# Nanobody mutations against a DUF952 domain

This site on the DUF952 domain-containing protein of Parvularcula marina poses a mixed chemical problem. Acidic and basic side chains lie among tryptophans and aliphatic residues, so a binder must cover nonpolar surface while accommodating the charges beside it.

Target sequence: MSPFREGYLYRLCCPAQWDGLRKCEHVPYSPDDAHDGFFHMSTPVQVLETAAKHYAMHPKLVAIGCPDSAPGELLKWEPSRGGALFPHVYGDVLTEWFDHLVPLIKQADGYVPVPGAEENI

Starting nanobody: QVQLQESGGGLVQAGGSLRLSCAASGSISSISRTGWYRQAPGKEREFVAAIFSSGFTIYADSVKGRFTISRDNAKNTVYLQMNSLKPEDTAVYYCAVKLKEDLLRAYWGQGTQVTVSS

The predicted pose of the binder on its target:
Amino acid sequence: MSPFREGYLYRLCCPAQWDGLRKCEHVPYSPDDAHDGFFHMSTPVQVLETAAKHYAMHPKLVAIGCPDSAPGELLKWEPSRGGALFPHVYGDVLTEWFDHLVPLIKQADGYVPVPGAEENI
Amino acid sequence: QVQLQESGGGLVQAGGSLRLSCAASGSISSISRTGWYRQAPGKEREFVAAIFSSGFTIYADSVKGRFTISRDNAKNTVYLQMNSLKPEDTAVYYCAVKLKEDLLRAYWGQGTQVTVSS
């Protein structure tokens, strides 16, 4: 059973990035975000594939989640590789939006949620 | 540092209204957001609505147009006005606050039962 919530958007980060957000009002843009001009997020069904394709160097990750209404008008749904629509946020992403944490652990060919470890934050 | 008292739950017939209250005390000047969540038996806790310190509000799709979150700064209280209630709104409703000094942690109330009968 997936811990990812319907109606939520997720952002992947390594544990060090996650811990660094405690007093940061904005979640920092990655180099890819800065290059592309928007903040990349994932839906519940996209997040594990994104982790496997783009974060494979990390033994552990966390997915932090917010209601998909939190970005408001900044949220755009745009095609990416494979033609599927991905959520992009055009503007500042506030740490206070995020209220869900899903720890992930690396397996041989991808990531899985750590059983029972998700939190309401 | 922050203490939350929820109230306003109860039994109501479908189509009716309730107003939930979340009264905050303690270090309330540091609150960055107040949110309402609900959990029905056998289901996971789900987001309902939130109000941020800026006054910005957000809602789950399932409650848009029926529920309104608001804040009374004089009373340090956040309200959830629930109109056009449906049996599927039956749940324990929880208030949660997030503080500016730790944006990665929420403080939760004990919850208040809302039961909507057909």

All structures and binding outcomes here are computed, not measured. Numbering runs sequentially along each chain, without an antibody numbering scheme. Each trial mutates the parent, the best nanobody so far, and is compared with it.

## Trial 1: positions 58 and 59

CDR2 takes leucine in place of Ile58 and lysine in place of Tyr59. Ile58 packs against target Pro67, Ser69 and Ala70, while Tyr59 makes a backbone hydrogen bond to that serine. Predicted affinity falls sharply. Leu58 retains only the alanine contact and Lys59 merely grazes the serine, suggesting a looser fit along this edge.

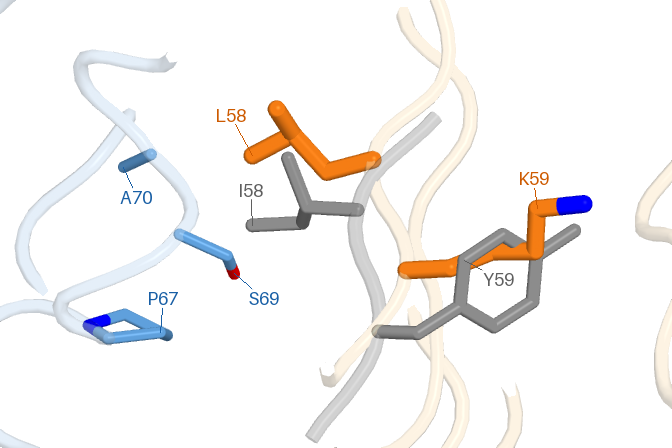
Leucine in place of Ile58 and lysine in place of Tyr59, with old side chains gray, new ones orange, and target Pro67, Ser69 and Ala70 blue. Each close-up shows one of several predicted models, with close polar atoms joined by dashes; the description keeps to bonds found in a majority of the models.

## Trial 2: positions 58 and 59

Leucine in place of Ile58 now comes with phenylalanine in place of Tyr59, at the same contacts around target Ser69. Predicted affinity decreases greatly, and no reliable pose emerges. The leucine shared with trial 1 is a suspect, though neither trial isolates it.

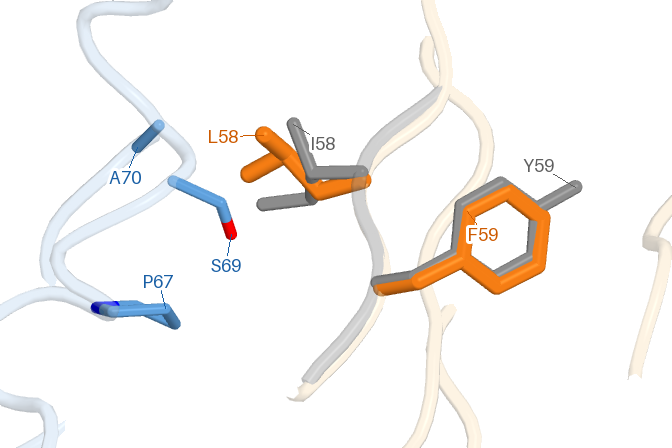
Leucine in place of Ile58 and phenylalanine in place of Tyr59, overlaid on the parent's pose near target Pro67, Ser69 and Ala70.

## Trial 3: positions 102 and 104

CDR3 receives asparagine in place of Asp102, which forms a salt bridge with target Arg22, and serine in place of Leu104, which packs against target Trp18, Leu21 and Arg22. Predicted affinity falls steeply, leaving the binding mode uncertain. Removing both a charge and a hydrophobic side chain probably weakens the hold on this helix.

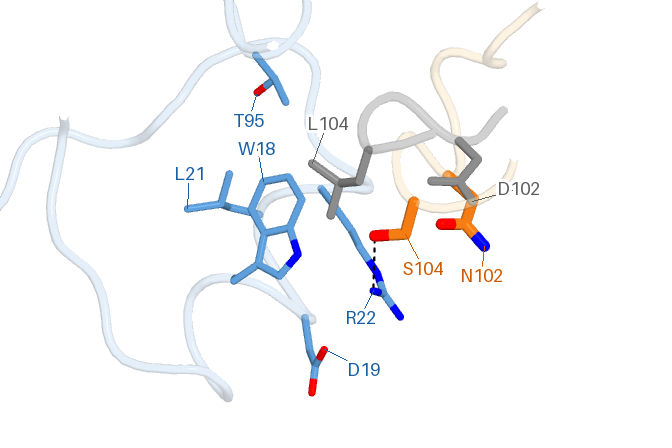
Asparagine in place of Asp102 and serine in place of Leu104, near target Trp18, Leu21 and Arg22.

## Trial 4: positions 105 and 106

This trial puts asparagine in place of Arg105 and tryptophan in place of Ala106 in CDR3. The arginine brushes target Ile121, and the alanine rests against it. A large decrease in predicted affinity follows, without a dependable pose. The indole may not fit where a methyl group sat.

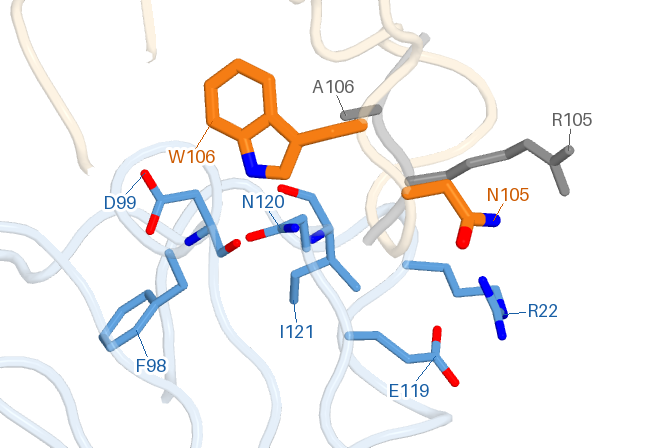
Asparagine in place of Arg105 and tryptophan in place of Ala106, overlaid on the parent's pose near target Asn120 and Ile121.

## Trial 5: positions 32 and 33

CDR1 takes threonine in place of Ser32, which touches target Glu96, and tyrosine in place of Arg33. That arginine hydrogen-bonds to the backbone of target Glu96 and Trp97 and forms a salt bridge with Asp99. Predicted affinity falls far, and the nanobody cannot be placed with confidence. Tyrosine lacks guanidinium's charge and multiple donors, a plausible cause.

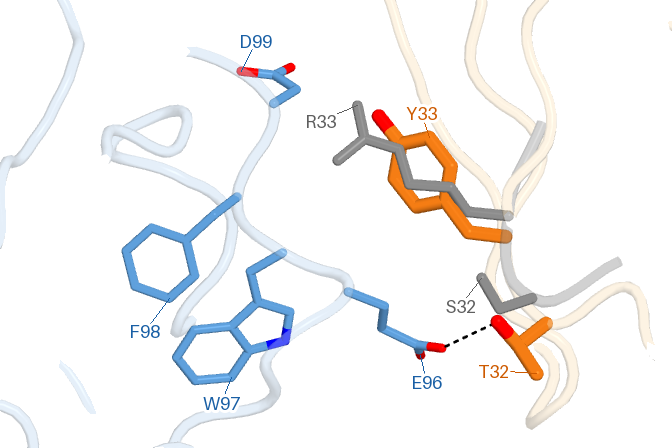
Threonine in place of Ser32 and tyrosine in place of Arg33, near target Glu96, Trp97 and Asp99.

## Trial 6: positions 52 and 58

The CDR2 mutations are valine in place of Phe52, which lies against target Glu96 and Trp97, and valine in place of Ile58, beside target Pro67, Ser69 and Ala70. Predicted affinity decreases markedly, and the pose is unresolved. Shrinking both side chains may leave the interface underfilled.

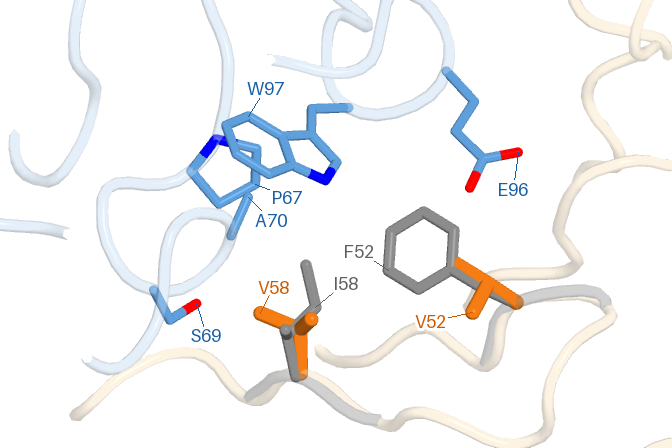
Valine in place of both Phe52 and Ile58, overlaid on the parent's pose near target Pro67, Ala70 and Trp97.

## Trial 7: positions 103 and 104

CDR3 receives histidine in place of Leu103 and methionine in place of Leu104. Leu103 shares a backbone hydrogen bond with target Arg22 and touches Thr95; Leu104 covers target Trp18, Leu21 and Arg22. Predicted affinity rises, and this becomes the parent.

His103 keeps the old contacts, adds packing against target Lys23 and Glu96, and hydrogen-bonds to the Cys24 backbone. Met104 trades target Leu21 for Asp19, while binder Lys98 loses its bond to the target Phe98 backbone. Imidazole, able both to pack and to hydrogen-bond, plausibly suits this polar rim, but the gain belongs to the pair.

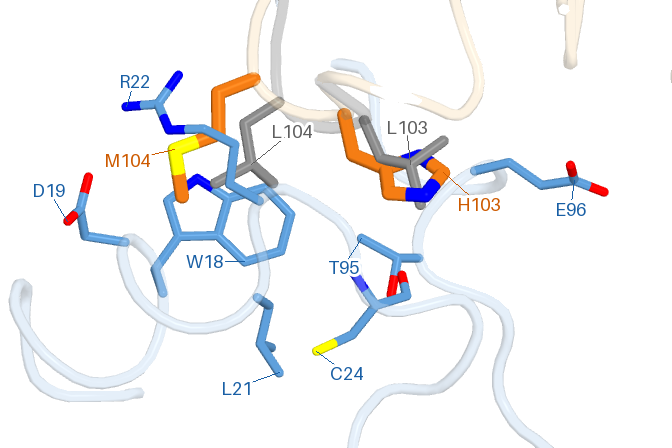
Histidine in place of Leu103 and methionine in place of Leu104, near target Trp18, Arg22, Cys24 and Thr95.

## Trial 8: positions 52 and 58

Arginine in place of Phe52 accompanies valine in place of Ile58, altering the packing against target Glu96 and Trp97 and around Ala70. Predicted affinity falls heavily, with no trustworthy pose. The acid nearby does not evidently reward a positive charge, although the valine confounds that reading.

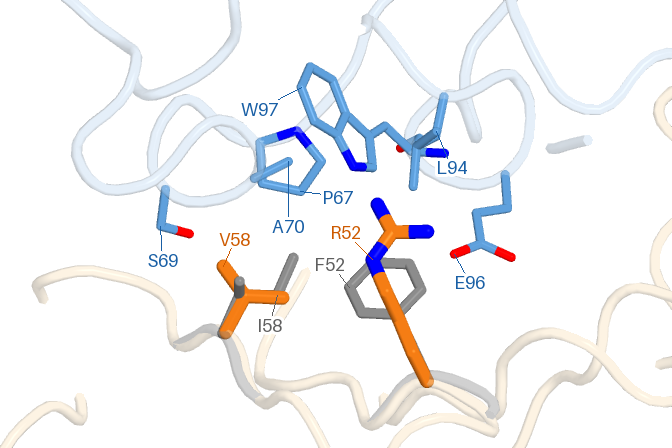
Arginine in place of Phe52 and valine in place of Ile58, overlaid on the parent's pose near target Ala70, Glu96 and Trp97.

## Trial 9: position 104

The single mutation is leucine in place of Met104, which contacts target Trp18, Asp19 and Arg22. Predicted affinity decreases sharply. Leu104 meets target Leu21 again instead of Asp19. Methionine thus matters in this parent, though so small a contact shift hardly explains the size of the loss.

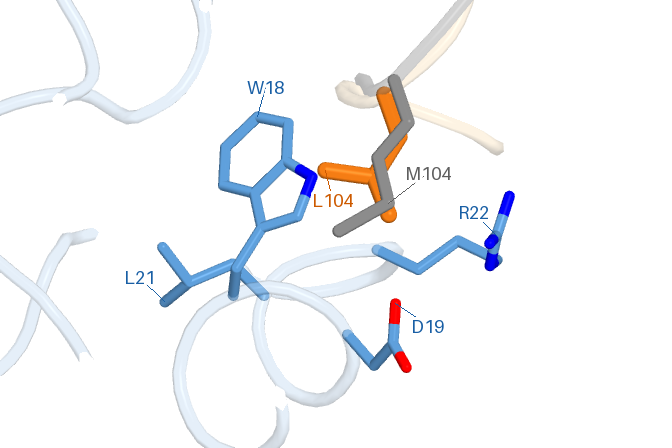
Leucine in place of Met104, near target Trp18, Asp19, Leu21 and Arg22.

## Trial 10: position 58

Here CDR2 takes tryptophan in place of Ile58, the residue against target Pro67, Ser69 and Ala70. The fall in predicted affinity is large, and no convincing pose is found. Alongside the leucine and valine variants, this suggests that shape matters here beyond hydrophobicity.

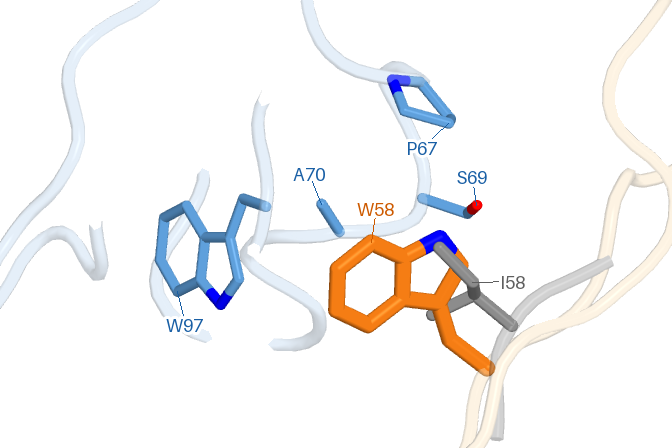
Tryptophan in place of Ile58, near target Pro67, Ser69, Ala70 and Trp97.

## Trial 11: position 98

CDR3 receives arginine in place of Lys98, which in this parent packs against target Ile121. Predicted affinity falls steeply. Arg98 hydrogen-bonds to the backbone of target Thr95, Glu96 and Phe98, while binder Ser32 loses its packing on Glu96. The bulkier guanidinium may disturb its neighbors; extra hydrogen bonds need not mean a better interface.

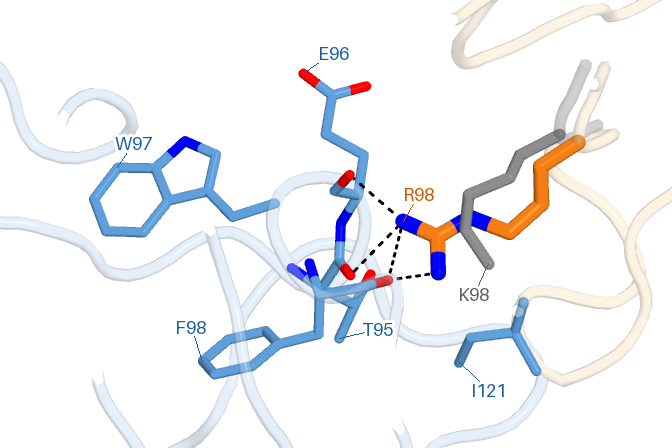
Arginine in place of Lys98, near target Thr95, Glu96, Phe98 and Ile121.

## Trial 12: position 56

The mutation is arginine in place of Phe56, a CDR2 residue that only skims target Ser69, Ala70 and Gly72. Predicted affinity increases, and the mutation is carried forward. Arg56 hydrogen-bonds to the backbone of target Ser69 and Ala70, though binder Ser32 eases off Glu96. A long donor side chain probably reaches carbonyls that a phenyl ring cannot satisfy.

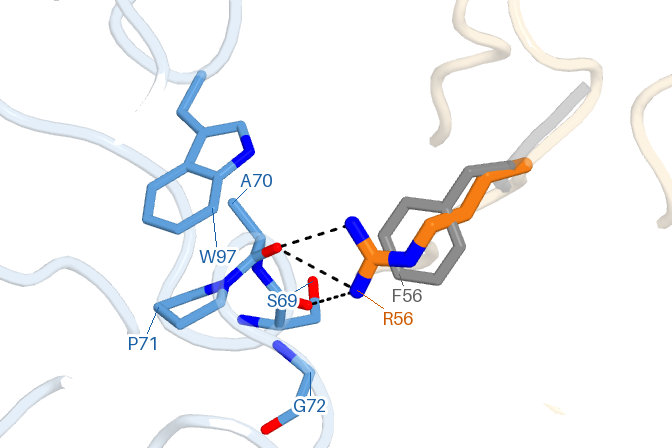
Arginine in place of Phe56, near target Ser69, Ala70 and Gly72.

## Trial 13: positions 58 and 98

Leucine in place of Ile58, beside target Pro67, Ser69 and Ala70, is paired with tyrosine in place of Lys98, beside target Ile121. Predicted affinity decreases greatly, and the pose is uncertain. Both positions have already proved sensitive, so either mutation could be responsible.

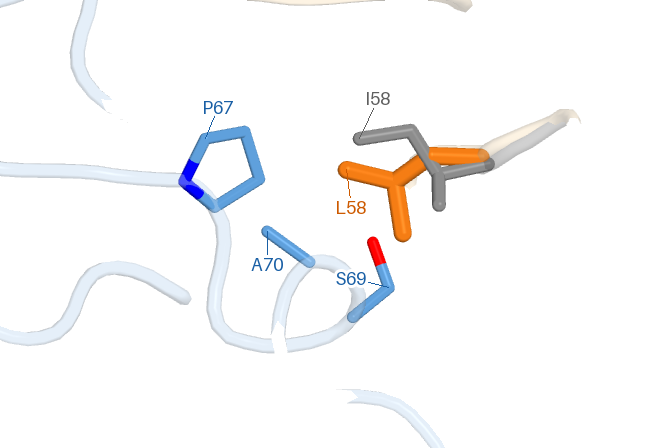
Leucine in place of Ile58, overlaid on the parent's pose near target Pro67, Ser69 and Ala70.

## Trial 14: positions 32 and 56

This trial puts lysine in place of Ser32, now scarcely touching target Glu96, and tyrosine in place of Arg56, bonded to the target Ser69 and Ala70 backbone. Predicted affinity falls a long way. Yet Lys32 forms a salt bridge with that glutamate, and Tyr56 keeps the backbone bonds. The cost may lie in CDR3, which gains contacts with target Leu21, Cys24 and Glu25 but loses Asp19 and Ile121.

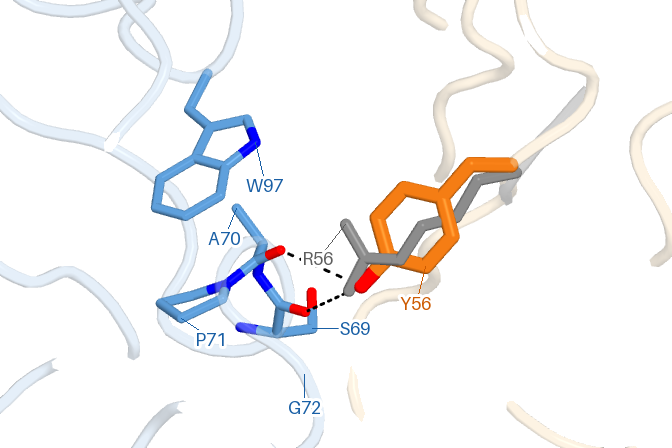
Tyrosine in place of Arg56, near target Ser69, Ala70 and Gly72.

## Trial 15: positions 33 and 102

Tyrosine in place of Arg33 and glutamate in place of Asp102 alter the salt-bridge partners of target Asp99 and Arg22, respectively. Predicted affinity decreases steeply. Tyr33 only grazes target Glu96 and Asp99, Glu102 finds no stable partner, and binder His103 loses its backbone bond to Arg22. New bonds from binder Ser53 to target Glu96 do not compensate. Keeping the charge at 102 is not enough to keep its bridge here.

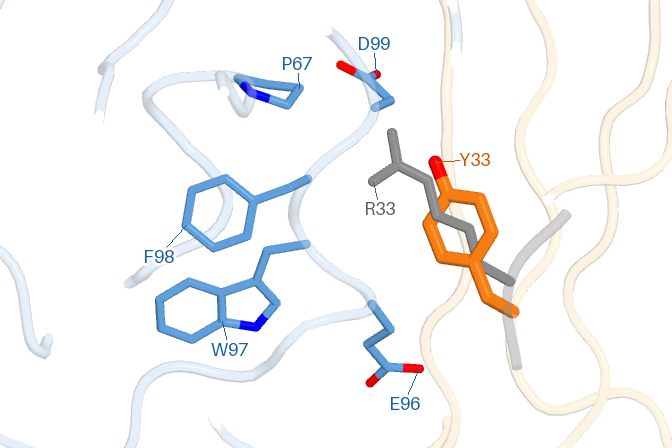
Tyrosine in place of Arg33, near target Glu96, Trp97 and Asp99.

## Trial 16: positions 32 and 102

The nanobody takes aspartate in place of Ser32, at the edge of target Glu96, and tyrosine in place of Asp102, paired with target Arg22. There is a large fall in predicted affinity. Asp32 sits close to a like charge, Tyr102 makes no lasting contact, and binder Met104 leaves target Asp19 and Arg22. Repulsion and the missing salt bridge may both contribute.

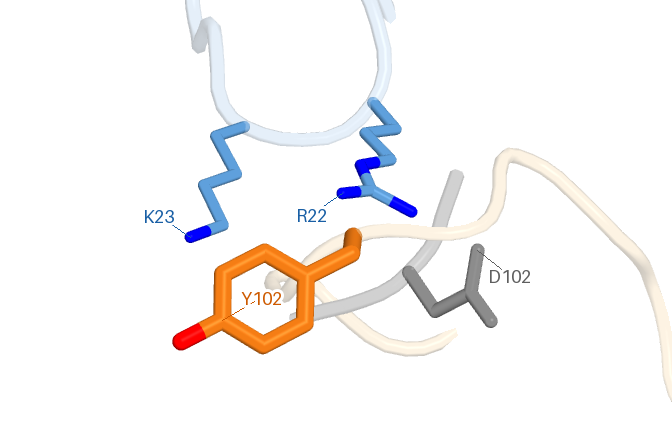
Tyrosine in place of Asp102, near target Arg22 and Lys23.

## Trial 17: positions 33 and 58

Glutamine in place of Arg33, which engages target Glu96, Trp97 and Asp99, comes with valine in place of Ile58, next to target Ala70. Predicted affinity falls sharply, and no pose is credible. Glutamine can donate hydrogen bonds but cannot form the salt bridge, and the valine may add its own cost.

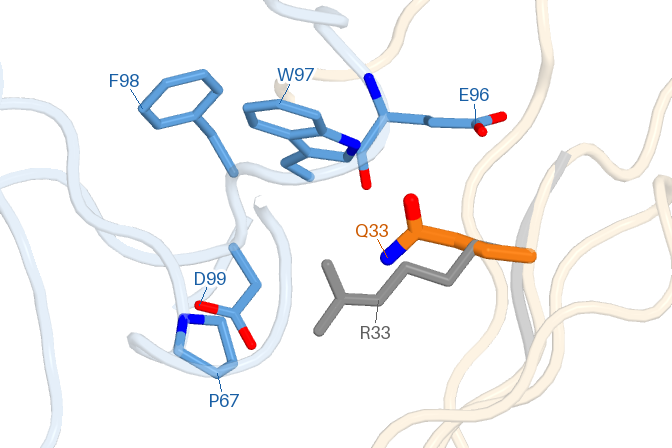
Glutamine in place of Arg33, overlaid on the parent's pose near target Glu96, Trp97 and Asp99.

## Trial 18: positions 59 and 104

The mutations are phenylalanine in place of Tyr59, by now only brushing target Ser69, and leucine in place of Met104, against target Trp18, Asp19 and Arg22. Predicted affinity rises, and both are kept.

Phe59 restores the backbone hydrogen bond to target Ser69, presumably through main-chain positioning, and binder His103 regains packing on target Glu96. Leu104 preserves methionine's contacts, including the Asp19 contact it lacked in trial 9. Both mutations appeared in earlier losing designs, so their value seems to depend on context.

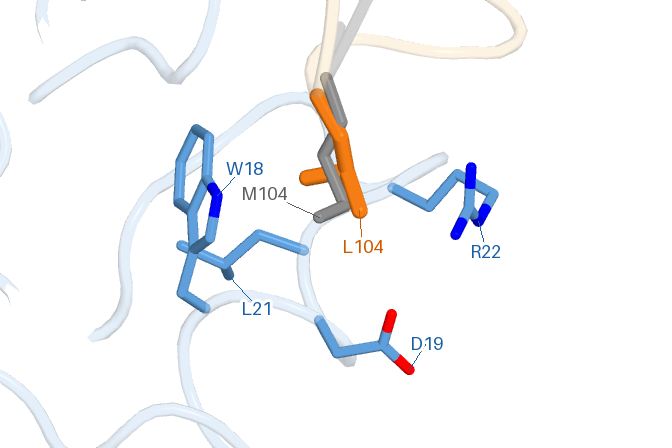
Leucine in place of Met104, near target Trp18, Asp19, Leu21 and Arg22.

## The resulting design

The trial 18 nanobody is the best overall, with a confidently modelled interface and predicted affinity far above the start. It carries Arg56, Phe59 and His103, with position 104 back at leucine.

Final sequence: QVQLQESGGGLVQAGGSLRLSCAASGSISSISRTGWYRQAPGKEREFVAAIFSSGRTIFADSVKGRFTISRDNAKNTVYLQMNSLKPEDTAVYYCAVKLKEDHLRAYWGQGTQVTVSS

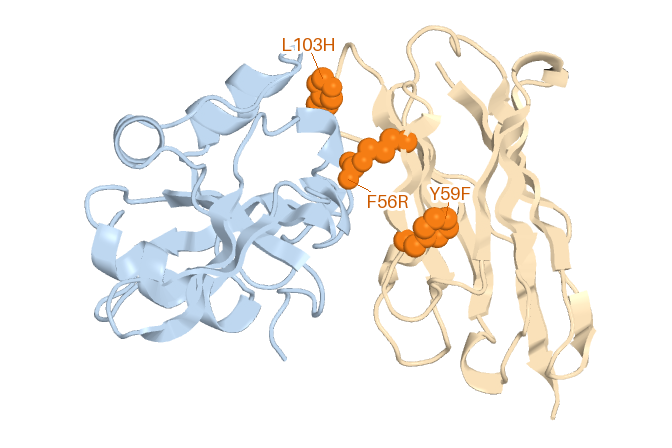
The whole final complex, with the target pale blue, the binder pale orange, and side chains that differ from the start as orange spheres.

## What the predictions favor

Against target Glu96, Trp97 and Asp99, the predictions favor binder Arg33 for charge and backbone bonding, Phe52 for packing, a small serine at 32, and lysine at 98. Around target Arg22, they favor aspartate at binder 102, histidine at 103, and leucine or methionine at 104, depending on background. Near target Ser69 and Ala70, they favor arginine at binder 56, isoleucine at 58, and an aromatic residue at 59. Binder framework residues Tyr37, Phe47 and Trp108 also make contact but are untested.

Avoid replacing binder Arg33, Phe52, Ile58 or Asp102, enlarging Lys98 or Ala106, charging position 32, or putting a small polar residue at 104. Most of these cautions rest on paired mutations; only tryptophan at 58 and arginine at 98 are isolated among them.